The target was the SWIM zinc finger family protein from Methanogenium.

Target sequence: MGERDAEEVIAEVCRLYGEKGEKAVRAARNGHVIQYHDFCVVIGTTDTYVVDEGFCTCGDFMYRESQCWHILAFRTAKALGMIVQRDEWYMDLL

Starting minibinder: NIVAALQILLEIDPSAGLELTYKVAKELTSMKNIKKFLDKIFEKYERIKKEVKSPAERRRRIMNLGILLIIILSLIIEAIKRRANQ

Here is the predicted structure of the unmutated complex.
């Protein structure tokens, strides 16, 4: 993906989702979306959450089953090729 | 407390603890995407049983998945309690 294409994705995410989109883009750019062998996670402000394209262990998602900013961060990082890879098992770090 | 009982079972017999936790979580949540994620965890469990040959390693990995299921079950229960208080 070229630098120009990435900026277009970022601009569209922020346009569609506002502050949620800005949080998601920041997390993606800062390497806070991390794929382990077993699970992908998003590093939040106070906690780390297990995520995929339709799931998150955060309280908002568990209560509403709506797209939280962590799921959006996963989707954004995936689209931008910014998911950090770790050669480890996440459940071993708990 | 059902969560505490499942944690104990998981320590005694990780496969039995994981399977029962999965069943309880699946029955308690009506949320389709939570159910789908629970199914993904169970698929990982089935692969571990089939592909991991070391009994010690297999036990460890099953235990870790069971712990995640217990965390998710606890979150499901908290969401249910939250809805009941509205």
């Amino acid at each position: 993906m070229g630098e120009r294409d990435a900026e277009e994705v970022i601009a569209e995410v922020c346009r569609l989702y506002g502050e949620k989109g800005e949080k998601a883009v920041r997390a993606a750019r800062n390497g806070h979306v991390i794929q382990y062998h077993d699970f992908c996670v998003v590093i939040g402000t106070t906690d780390t959450y297990v995520v995929d394209e339709g799931f998150c262990t955060c309280g908002d998602f568990m209560y509403r089953e709506s797209q939280c900013w962590h799921i959006l961060a996963f989707r954004t990082a995936k689209a931008l090729g910014m998911i950090v890879q770790r050669d480890e098992w996440y459940m071993d770090l708990l | 407390n059902i969560v505490a009982a499942l944690q104990i079972l998981l320590e005694i017999d990780p496969s039995a603890g994981l399977e029962l936790t999965y069943k309880v979580a699946k029955e308690l949540t009506s949320m389709k995407n939570i159910k789908k994620f629970l199914d993904k965890i169970f698929e990982k469990y089935e692969r571990i049983k089939k592909e991991v040959k070391s009994p010690a390693e297999r036990r460890r990995r099953i235990m870790n998945l069971g712990i995640l299921l217990i965390i998710i079950l606890s979150l499901i229960i908290e969401a249910i309690k939250r809805r009941a208080n509205q």

All structures and binding effects described here were computed, and none was measured.

## Trial 1: N33H

The computed result for N33H was weaker binding than the baseline, the best design so far, which at this point was the starting sequence. At this position in binder helix 3, both residues touched target E65 and hydrogen-bonded to it through their backbone, so the contacts did not explain the loss.

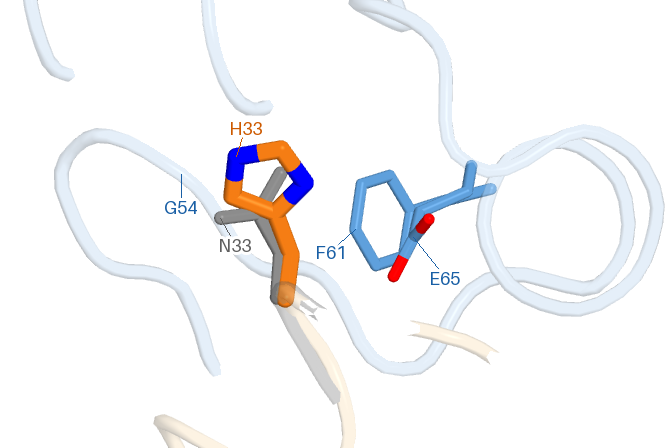
N33H, with the old side chain in gray, the new in orange, and target G54, F61 and E65 in blue. The close-ups each come from a single predicted structure, whose polar contacts are dashed; only those that persist from model to model count as bonds in the text.

## Trial 2: R82E and R83I

Think of R82E with R83I as a predicted downgrade to binding. In helix 4, E82 still touched target Y63 and removed a positive charge near target R64. I83, however, only grazed Y63 and lost the arginine's hydrogen bonds to the target backbone at M62 and Y63. That loss may have outweighed any relief of repulsion, though neither mutation was tried alone.

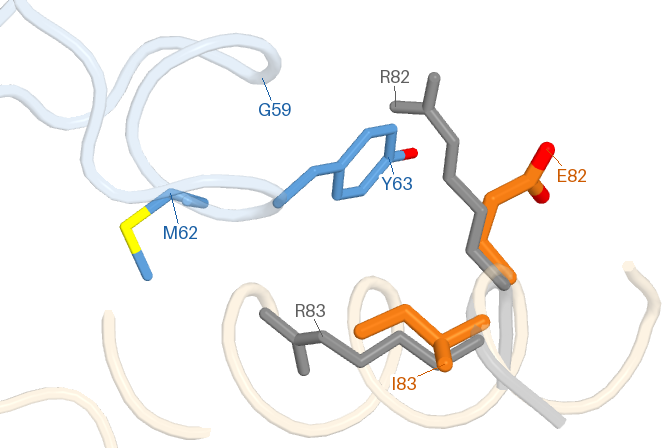
R82E and R83I beside target G59, M62 and Y63.

## Trial 3: I34R and K44I

If tested, I34R with K44I would be expected to fall far behind the baseline. In helix 3, R34 kept contact with target F55 and M62, adding a hydrogen bond to the M62 backbone and a salt bridge to E65, but binder K32 and N33 lost their hold on E65. I44 stayed against target F39 without the lysine's bond to the D38 backbone. The new contacts apparently did not repay those lost.

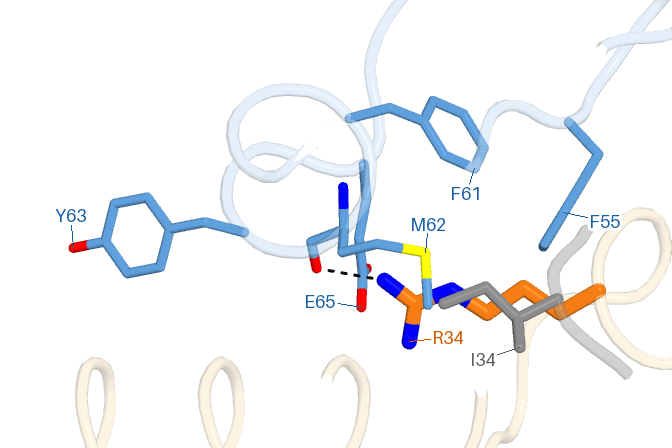
I34R among target F55, M62 and E65.

## Trial 4: F37L and I41W

In the predictions, F37L with I41W appeared to compromise binding severely. In helix 3, F37 had rested against target F39, D52 and F55, while I41 had no steady contact. The variant could not be placed reliably on the target. Lost aromatic packing or the added bulk of tryptophan could have been responsible.

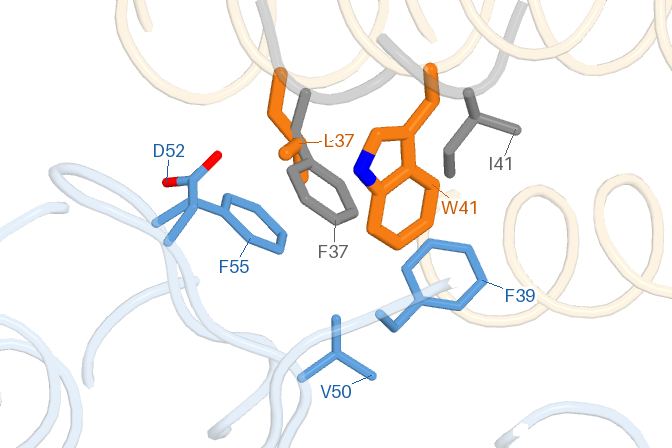
F37L and I41W near target F39, V50, D52 and F55.

## Trial 5: A79K

For A79K, the computation gave much weaker binding. The helix 4 alanine had only brushed target M62 and Y63. Lysine formed a salt bridge with target E65, while binder K32 and N33 lost their backbone bonds to it. As in trial 3, a new positive side chain may have competed with the backbone for this glutamate.

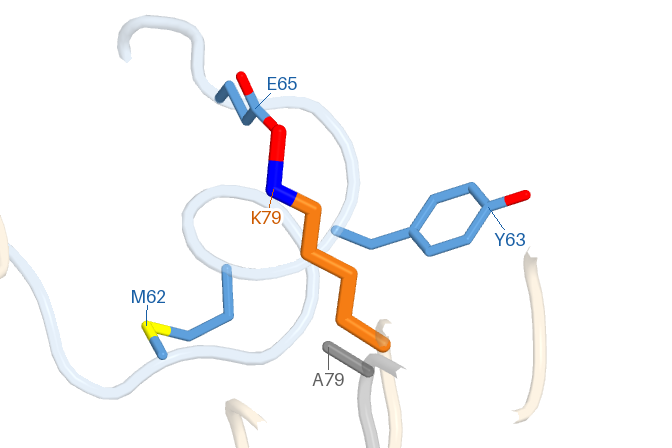
A79K with target M62, Y63 and E65.

## Trial 6: L75H

L75H amounted to a downgrade in predicted binding. The helix 4 leucine had lain against target T57 and M62. Histidine kept the M62 contact and hydrogen-bonded to the T57 backbone, but helix 3 lost backbone bonds to target E65 and a salt bridge to E53. A polar ring probably fitted here less well than leucine.

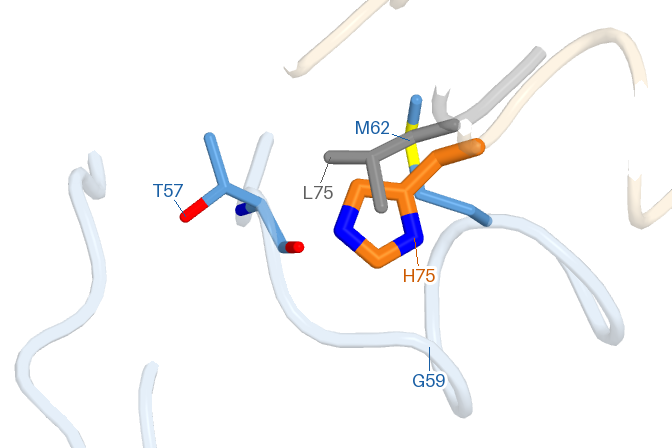
L75H beside target T57, G59 and M62.

## Trial 7: N33R

In a test, N33R would be expected to come out ahead of the baseline. Arginine kept the asparagine's contacts with target E65, reached G54 and F61, and hydrogen-bonded to the backbone of G54 and E65. Its length plausibly allowed contacts that asparagine and histidine could not make. N33R joined the baseline.

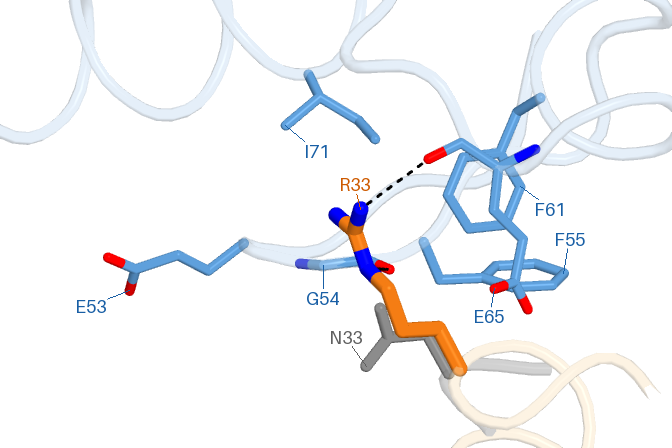
N33R among target G54, F61 and E65.

## Trial 8: L65A and L75A

As modelled, L65A with L75A appeared to compromise binding. Both shortened helix 4 side chains: position 65 lost target F39, and position 75 lost target T57 while keeping M62. Binder F37 also slipped off F39. Reduced hydrophobic packing was the likely cost, though each mutation's share was unknown.

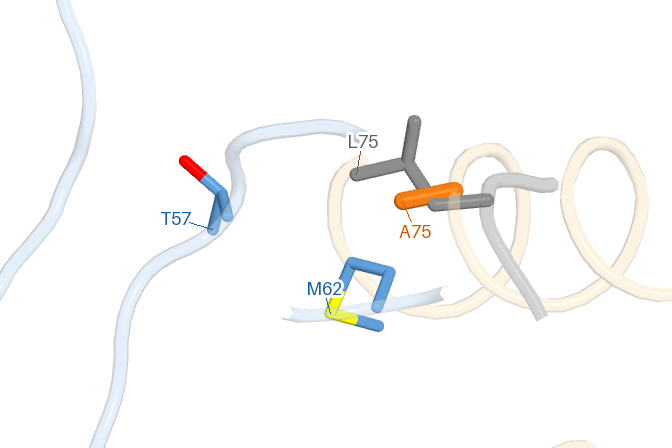
L75A beside target T57 and M62.

## Trial 9: L75Y

The computed outcome for L75Y was far weaker binding. Leucine had fitted against target T57 and M62, whereas tyrosine left no dependable bound arrangement. Taken with L75H, this suggested a site that accommodated a branched aliphatic side chain better than a polar ring.

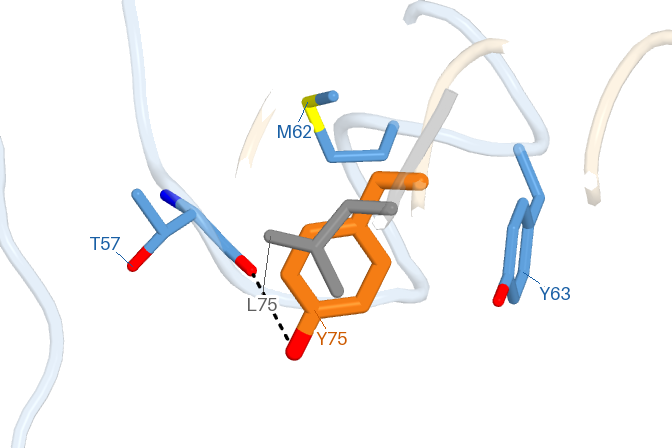
L75Y near target T57, M62 and Y63.

## Trial 10: F37I

Think of F37I as a large predicted downgrade. With the phenylalanine no longer there to meet target F39, D52 and F55, the binder's placement became uncertain. Isoleucine is also hydrophobic, so the ring's size and flat shape probably mattered.

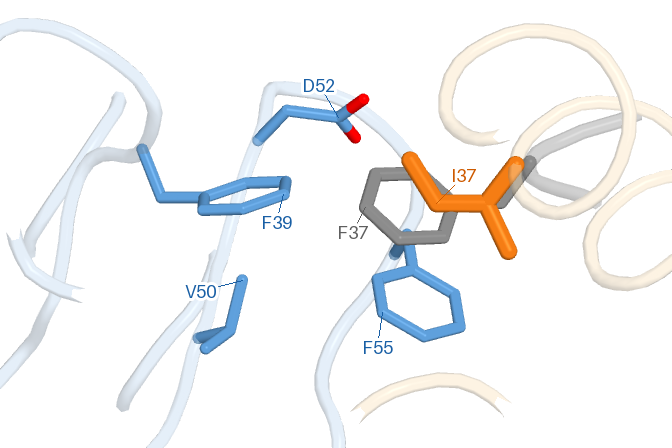
F37I with target F39, V50, D52 and F55.

## Trial 11: R61M

If tested, R61M would be expected to finish about level with the baseline. In helix 4, methionine kept the arginine's contact with target W89 and added M91, while binder L68 lost target M91 and binder I72 lost target F55. Gains and losses may have cancelled, and the mutation was not kept.

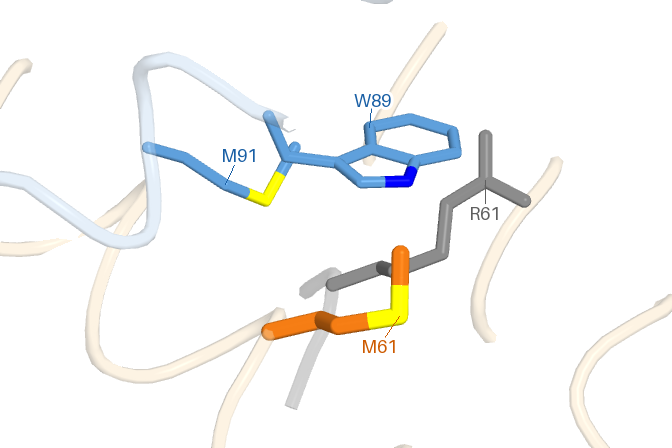
R61M beside target W89 and M91.

## Trial 12: L68N and R83S

By the calculations, L68N with R83S appeared to harm binding greatly. In helix 4, L68 had touched target F39 and M91, and R83 had bonded to the target backbone at M62 and Y63. No trustworthy complex emerged. A polar amide on a hydrophobic patch and a serine too short to reach were both plausible causes.

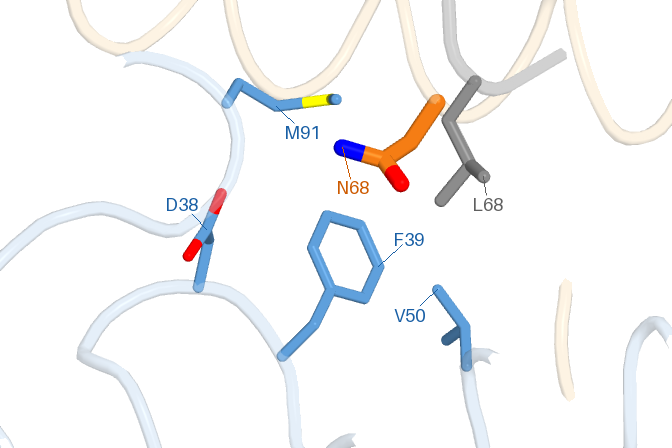
L68N near target D38, F39, V50 and M91.

## Trial 13: I12E

For I12E, the computed effect was tighter binding. Neither residue at this helix 1 position made steady contact with the target, so the interface offered no explanation. The mutation was carried forward alongside N33R.

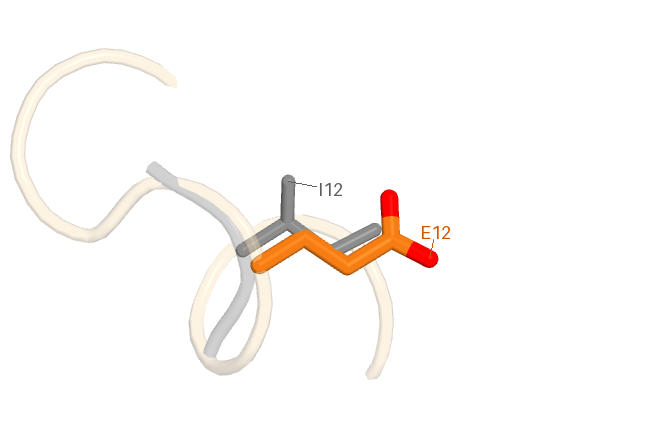
I12E, with no target residue close enough to be drawn.

## Trial 14: R33A

R33A counted as a downgrade in modelled binding. Alanine only skimmed target G54, F55 and F61, giving up the arginine's packing on F61 and its hold on E65. Binder I34 also lost its backbone bond to E65. This supported the idea that a long side chain helped secure this end of helix 3.

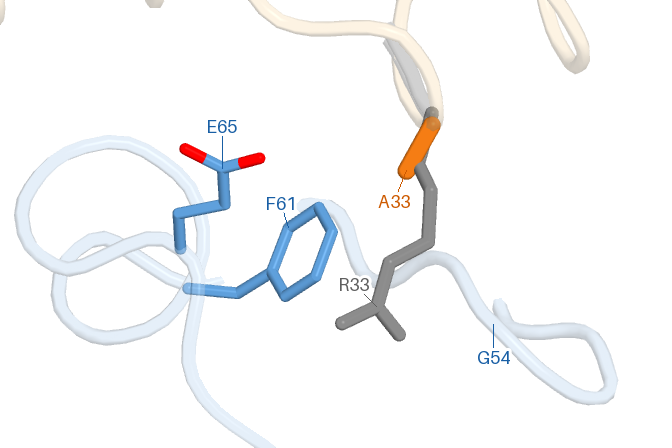
R33A beside target G54, F61 and E65.

## Trial 15: F37D

Put to a test, F37D would be predicted to trail the baseline badly. The ring had nestled among target F39, V50, D52 and F55, and the variant had no convincing placement. Aspartate would bring a negative charge into a largely hydrophobic site beside the acidic D52, probably compounding the loss of the ring.

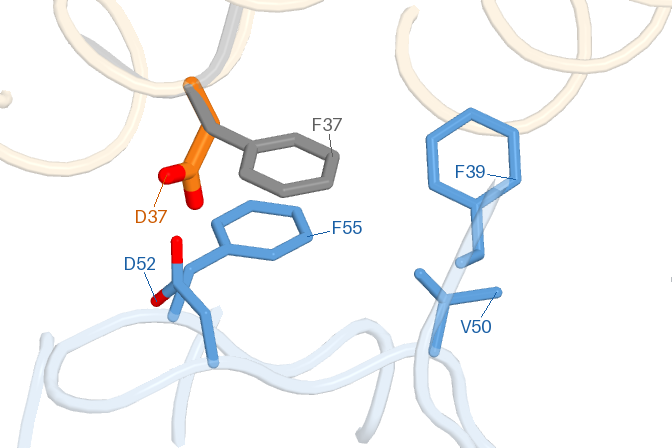
F37D laid onto the earlier design's pose, with target F39, V50, D52 and F55.

## Trial 16: K32Y

In the predictions, K32Y appeared roughly neutral. Both residues bonded to target E65 through the helix 3 backbone, which may be why the side chain mattered little, although binder R33 lost its bond to the E65 backbone. The baseline kept K32.

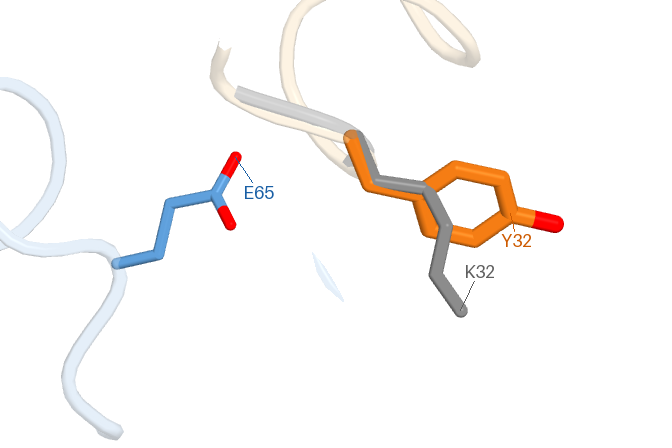
K32Y next to target E65.

## Trial 17: N64K and L68A

The computation for N64K with L68A gave tighter binding. In helix 4, K64 stayed against target M91 and traded the asparagine's hydrogen bond to D92 for one to the M91 backbone. Binder R61 gained a salt bridge to D92. The smaller A68 still touched target F39 and M91, though binder I72 lost target F55 and R33 lost its bond to the target E65 backbone. The rearranged polar contacts may have helped, but neither mutation could be credited alone. Both entered the baseline.

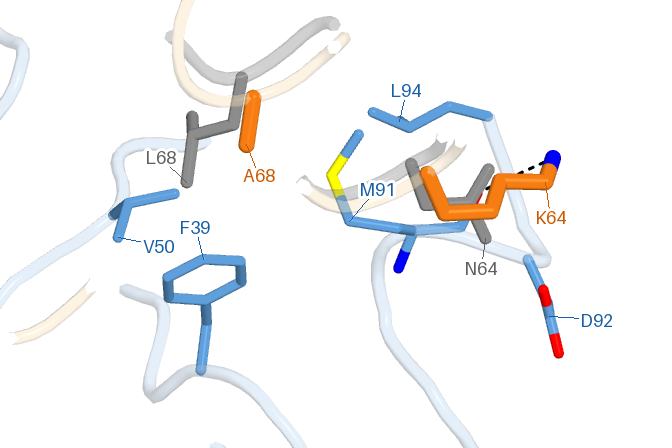
N64K and L68A among target F39, M91 and D92.

## Trial 18: F37N and K64V

Think of F37N with K64V as a steep predicted downgrade. The pair removed the ring that lay against target F39, V50, D52 and F55, along with the lysine bonded to target M91, and left the complex poorly defined. Earlier replacements of F37 made it the likelier cause, but K64V was not isolated.

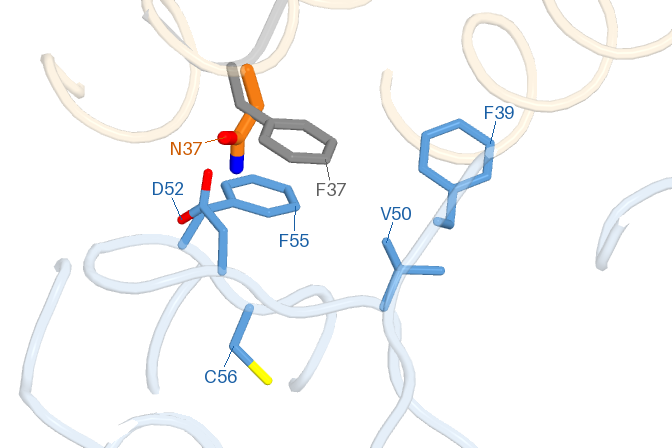
F37N laid onto the earlier design's pose, near target F39, V50, D52 and F55.

## The final design

The best design carried I12E, N33R, N64K and L68A. Its predicted binding was far better than that of the starting design, and its interface was modelled with confidence.

Final sequence: NIVAALQILLEEDPSAGLELTYKVAKELTSMKRIKKFLDKIFEKYERIKKEVKSPAERRRRIMKLGIALIIILSLIIEAIKRRANQ

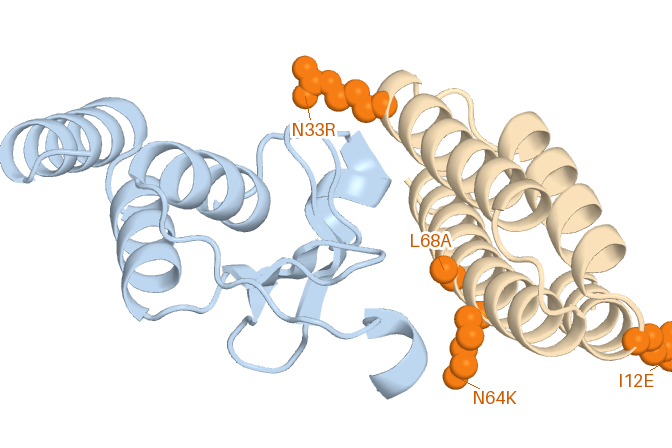
The final complex, with the target in pale blue, the binder in pale orange and the mutated side chains as orange spheres.

The predictions favored a binder that met this target with hydrophobic side chains on helices 3 and 4. The clearest preferences were phenylalanine at 37, against target F39, V50 and F55, and leucine at 75, against target T57 and M62. At 68, alanine sufficed when paired with lysine at 64.

Among polar contacts, they favored arginine at 33, with the backbone of binder residues 32 to 34 holding target E65. The best design also kept I34 against target F55 and M62, K44 and R83 bonded to the target backbone, and K40, R60 and R61 paired with target acids, though their individual worth was not established. Glutamate at 12 was favored for reasons the contacts did not show.

The predictions argued against replacing F37, putting a polar ring at 75, or shortening R33. More tentatively, they disfavored positive side chains at 34 or 79 that could draw target E65 away from the binder's backbone.